# Nanobody variants against the repressor AseR

The target was the bacterial HTH-type transcriptional repressor AseR.

Target sequence: MTEPVDILKALSDLGRLRILKMLEVKSLCVCEITEVIGLATSTISAHLSQLRNAGLIEDEKEGKWINYRLADDPDPLFTELWPLLSRRLDEEDAICSDREQACHIDRHRICSAGK

Starting nanobody, numbered sequentially along the chain: EVQLVESGGGLVQPGGSLRLSCAASGFTLSIYEMSWVRQAPGKGLEWIGRIFAGGSTVYNPSLKSLVTISRDNSKNTLYLQMNSLRAEDTATYYCARGVFYNDYSGRITESKESYWGQGTTVTVSS

Structure prediction before any mutation:
């Protein structure tokens, strides 16, 4: 079981909150998340590792891609806390824009096989 | 195992109201965006609306005045309230995860791991 402080630490970064909001909609790979958020790929990868280590997301290999999604059975603290936090984030223009981009993003148009 | 089971469909008179339920198991409903979709006999899929993890909702503009999406997190259950029903609302109604409406293409799209219920049929007839 993940300690409460680990969950709170994972949630204490706007970039990680933006990632979690996008994953409410669908699984995404690093390239897609990077394209939407606009941070360096190494920064996005570090955020994903932190979220995974806290048990909030899981990854799955699909061919040469690694897809990230919300954990199937995360700690109850997260399932109780996240809707409250997520509601507050829904009021932010950047969060609304992130969701719209995530819904329409096409990895085959923006991500190369070498990425 | 992720499962979605709709219930509450049936025969209703024009002008009537009905509340559909979607019981979710194998995942926590409250952290995902969820959708309601319907399919009238002989027609394609029509997106009804969605509910975000935070509880806010967005609806198909043509249905907005007739439907309300809600959920009960303690029961892991999603609801669709329908009012002022018309014959054209006769359809099979589905709840779904990983299914969304693409505003640019005008089509319903699915993530790789989308999940659908088996549907519940609503018939609006006098």

All structures and binding effects here, however plausible, were computed rather than measured.

## E113T

E113T, in the nanobody's CDR3, was predicted to boost binding. The glutamate had no stable partner on the target, whereas threonine just reached target S27. A short, uncharged polar side chain may suit this spot better. The variant became the best design so far.

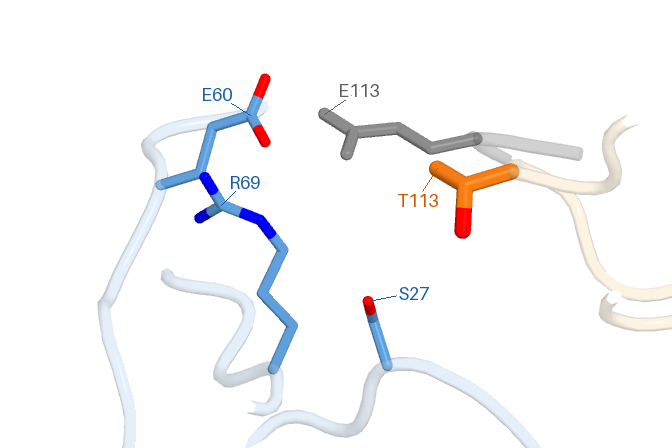
E113T near target S27, E60 and R69, with the old side chain in gray, the new one in orange and target residues in blue. Dashes in these pictures mark polar contacts in a single prediction; the text counts only contacts that most of the models share.

## A53F/F100H

Pairing A53F in CDR2 with F100H in CDR3 was predicted to be strongly deleterious. A53 had rested against target E24, and F100 against target V25, K26 and C103, but the variant could not be placed reliably. Crowding at position 53 or a less hydrophobic ring at 100 could be responsible.

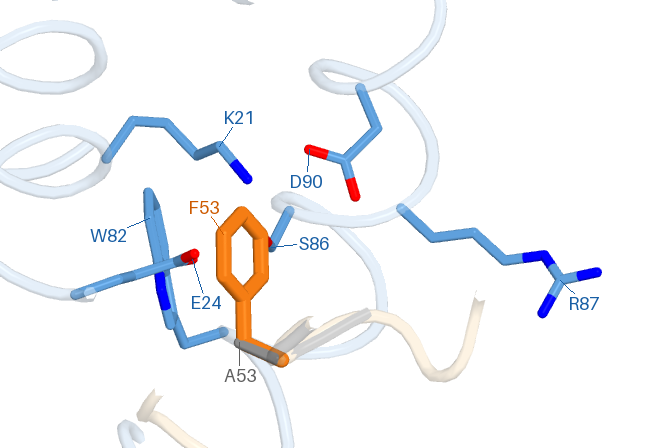
A53F laid onto the earlier design's pose, near target E24, W82, S86 and R87.

## S30W/R50E

Predicted binding fell sharply with S30W in CDR1 and R50E in CDR2. S30 had grazed target T79 and P83, while R50 lay against target R99 despite their shared positive charge. Reversing that charge looks attractive on paper, yet the double mutant had no dependable pose, and either mutation could be the cause.

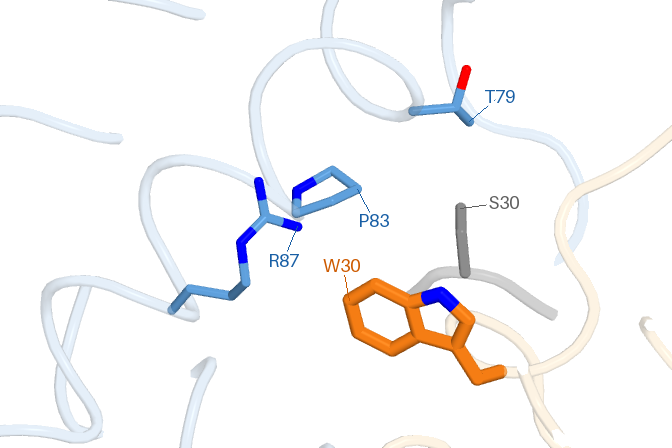
S30W beside target T79, P83 and R87.

## R50Q

On its own, R50Q was predicted to diminish binding greatly. Glutamine removed the like-charge pairing with target R99, but kept only a faint contact with it. Arginines can stack their flat ends together, so the packing may have been worth more than the repulsion cost.

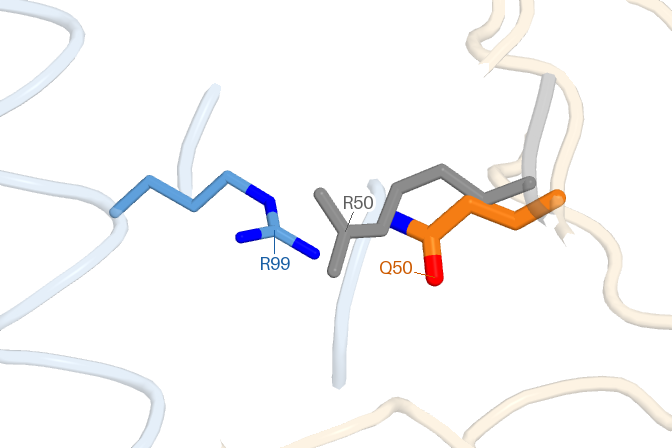
R50Q next to target R99.

## I31V

The CDR1 mutation I31V was predicted to be highly deleterious. Isoleucine had nestled into a hydrophobic patch formed by target L70, F78 and W82, and with valine no convincing complex emerged. Valine is only one carbon smaller, which suggests that this patch needs to be filled closely.

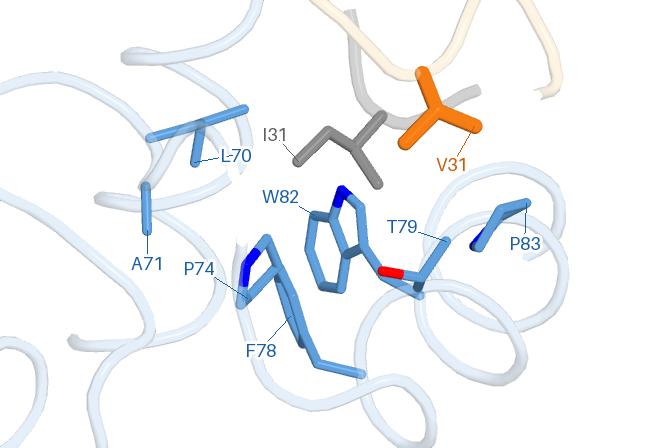
I31V among target L70, F78, T79 and W82.

## I31H/Y32A

A large loss of binding was predicted for I31H/Y32A. Beside I31 in CDR1, Y32 had leaned on target E24 and L70 and hydrogen-bonded to the L70 backbone. The variant's pose was uncertain. It offered a polar ring to a greasy patch and removed the tyrosine's ring, and either change may have hurt.

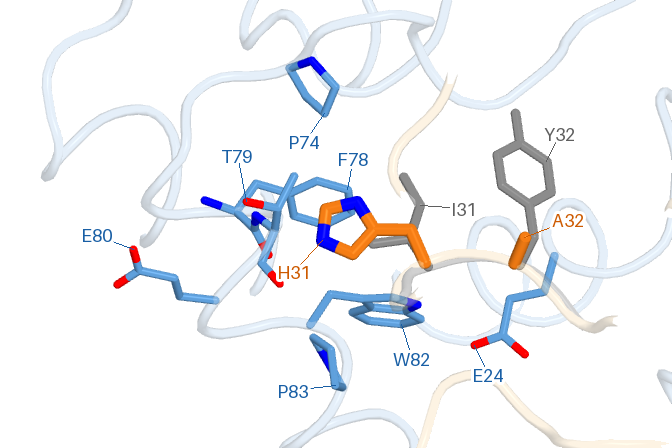
I31H/Y32A laid onto the earlier design's pose, near target E24, F78 and W82.

## T28D/I31F

T28D/I31F, both in CDR1, was predicted to diminish binding severely. T28 had sat against target T79, and I31 against target L70, F78 and W82. With no trustworthy pose for the variant, the contacts could not show whether the new charge or the bulkier ring mattered more.

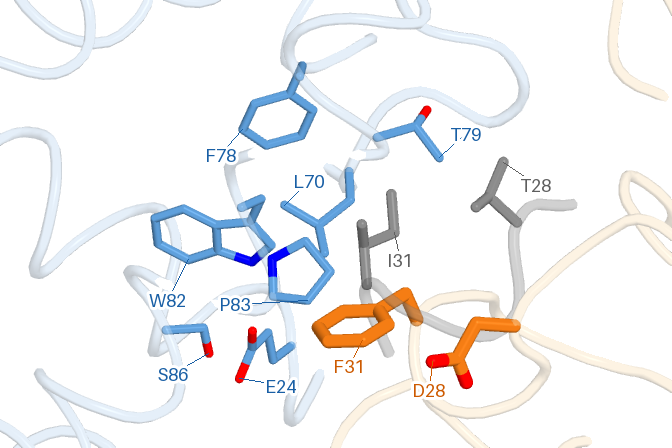
T28D/I31F with target L70, F78, T79 and W82.

## F100W

In CDR3, F100W was predicted to be beneficial. Tryptophan covered target V25, K26 and C103, just as phenylalanine had, while the nanobody's R50 lost its packing against target R99. These contacts did not explain the gain. The variant, E113T/F100W, became the best design so far.

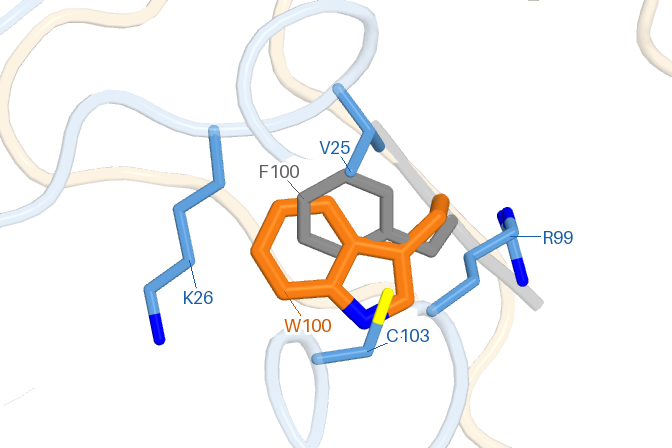
F100W with target V25, K26, R99 and C103.

## F52L/W100I

Combining F52L in CDR2 with W100I was predicted to boost binding. F52 had brushed target D90 and R99, and leucine brushed only D90. Isoleucine at 100 stayed against target V25 and C103 but gave up K26. A hydrophobic side chain without a ring thus seemed sufficient there, though neither mutation could be credited alone. The best design so far now carried F52L/F100I/E113T relative to the start.

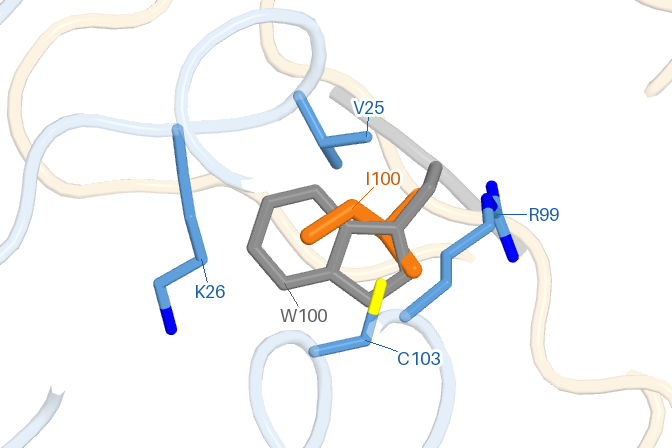
W100I with target V25, K26, R99 and C103.

## Y32V

Y32V was predicted to be neutral. Valine only skimmed target E24 and L70 and lost the hydrogen bond to L70. Meanwhile, the nanobody's F27 settled against target D72, and its T28 hydrogen-bonded to the D72 backbone, which may have compensated. The mutation was not carried forward.

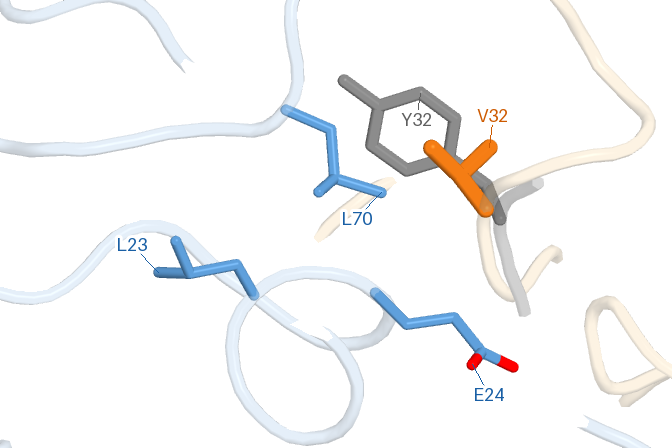
Y32V near target L23, E24 and L70.

## R50N/S56D

The CDR2 pair R50N/S56D was predicted to be very deleterious. R50 had lain against target R99, and S56 had lightly touched target D90, but the variant lacked a reliable pose. Asparagine may be too short to replace the arginine, and the new aspartate may be repelled by D90.

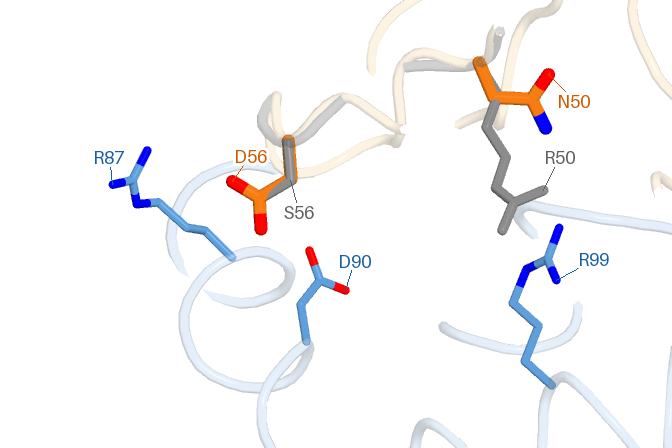
R50N/S56D laid onto the earlier design's pose, near target R87, D90 and R99.

## F27K/S111W

F27K in CDR1 with S111W in CDR3 was predicted to diminish binding. Lysine turned a glancing contact with target D72 into a salt bridge, but also approached the target's positive R69. Tryptophan lost the serine's faint contact with target K26.

Elsewhere, the nanobody's S30, R97 and Y101 gained hydrogen bonds, while its I100 let go of target V25 and its N102 of target H104. Those CDR3 losses may have outweighed the new polar contacts.

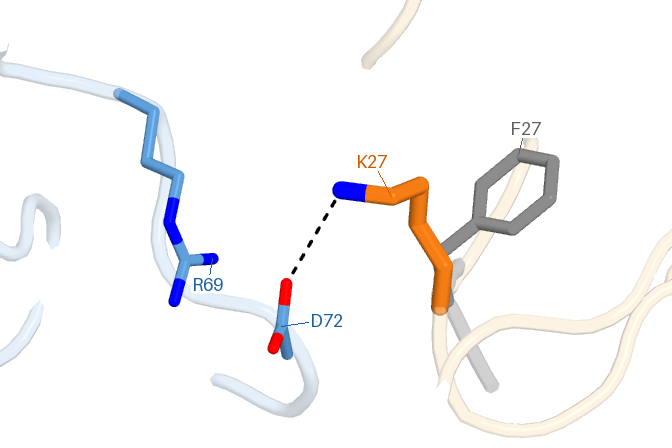
F27K beside target R69 and D72.

## E33M/N102Y

Predicted binding dropped steeply with E33M in CDR1 and N102Y in CDR3. Methionine kept the backbone hydrogen bond to target E24 and the packing against V25, but could not form the salt bridge to target R99. Tyrosine lost the asparagine's hold on target H104. The nanobody's I100 also left target V25 and C103, and new packing by its L52 and V99 apparently did not make up for these losses.

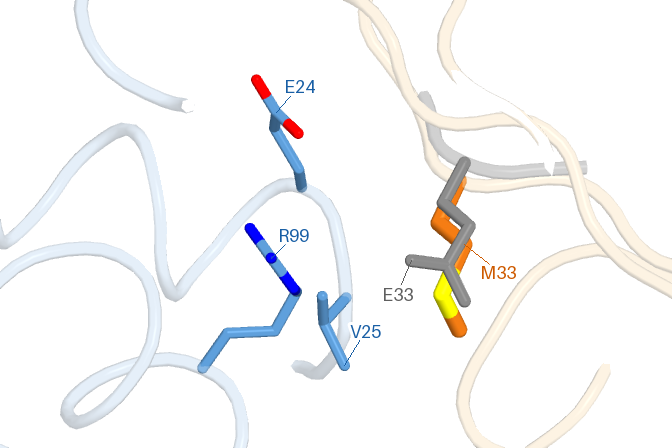
E33M with target E24, V25 and R99.

## N102K

N102K alone was predicted to be deleterious. Lysine still lay against target H104 but no longer hydrogen-bonded to it. This suggests that the asparagine's compact amide contributed something that contact alone could not supply.

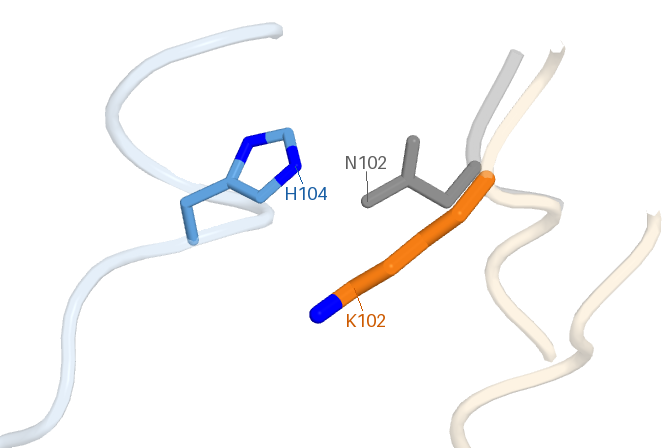
N102K next to target H104.

## Y32W

Predicted binding was essentially unchanged by Y32W. Tryptophan stayed against target L70 but lost the hydrogen bond to it and the packing against target E24. The rest of CDR1 again seemed to compensate, with F27 and T28 engaging target D72, and S30 hydrogen-bonding to the backbone of target T79. Tyrosine was retained.

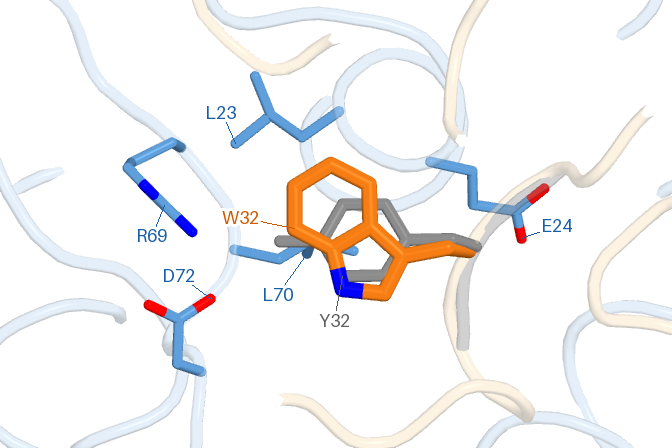
Y32W near target E24, L70 and D72.

## I31F

As a single mutation, I31F was predicted to be strongly deleterious. Isoleucine had fitted among target L70, F78, T79 and W82, whereas the phenylalanine variant could not be positioned with confidence. Since both smaller and larger hydrophobic residues fared badly, shape appeared to matter here as well as greasiness.

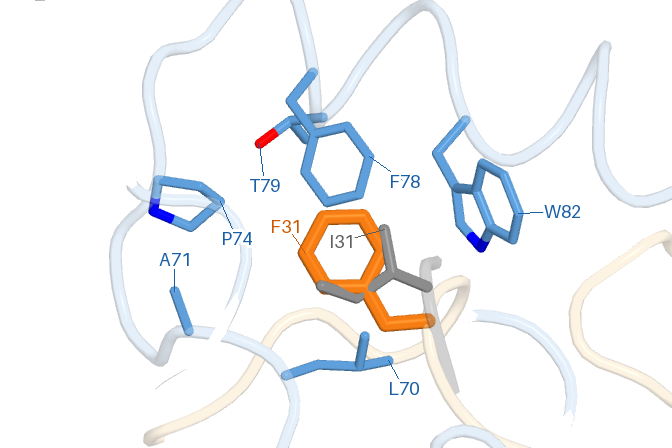
I31F among target L70, F78, T79 and W82.

## A53M

A53M was predicted to diminish binding by a wide margin. Alanine had tucked against target E24, but methionine met target W82 and P83 instead, and the nanobody adopted a different pose. The original arrangement probably had little room for a large side chain, which would also fit the A53F/F100H result.

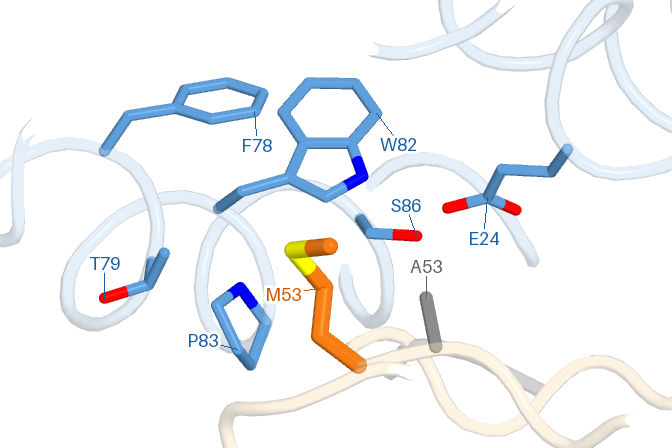
A53M with target E24, W82 and P83.

## The final design: F52L/F100I/E113T

The best design overall carried F52L/F100I/E113T and was predicted to bind far better than the start. In its confidently modelled interface, the nanobody's T113 hydrogen-bonded to target S27, and its K112 rested against target E62.

Final sequence: EVQLVESGGGLVQPGGSLRLSCAASGFTLSIYEMSWVRQAPGKGLEWIGRILAGGSTVYNPSLKSLVTISRDNSKNTLYLQMNSLRAEDTATYYCARGVIYNDYSGRITESKTSYWGQGTTVTVSS

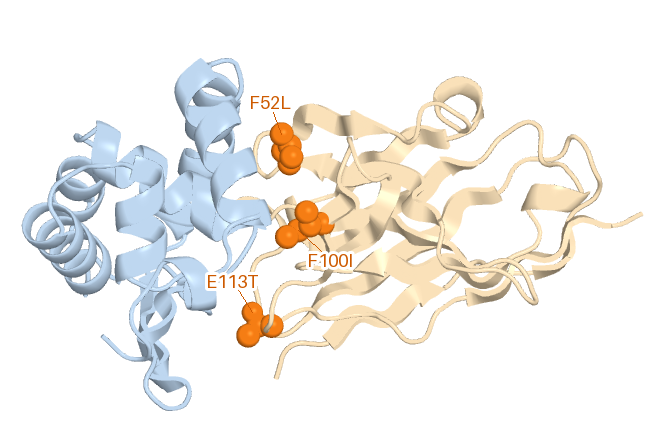
The final complex, with AseR in pale blue, the nanobody in pale orange and the side chains that differ from the start as orange spheres.

## What AseR wants from a binder

In CDR1, the predictions favored isoleucine at 31, closely matched to target L70, F78, T79 and W82. Glutamate at 33 supplied a salt bridge to target R99, though it was never changed alone. Position 32 was forgiving, accepting tyrosine, valine or tryptophan.

In CDR2, they favored a small residue at 53 against target E24, and arginine at 50 despite the nearby target R99. In CDR3, they favored a hydrophobic side chain at 100 over target V25 and C103, asparagine at 102 to hydrogen-bond with target H104, and threonine over glutamate at 113 beside target S27.

The predictions argued against resizing the nanobody's I31, enlarging its A53, replacing its R50 merely to avoid a like charge, or trading established CDR3 contacts for new polar ones elsewhere.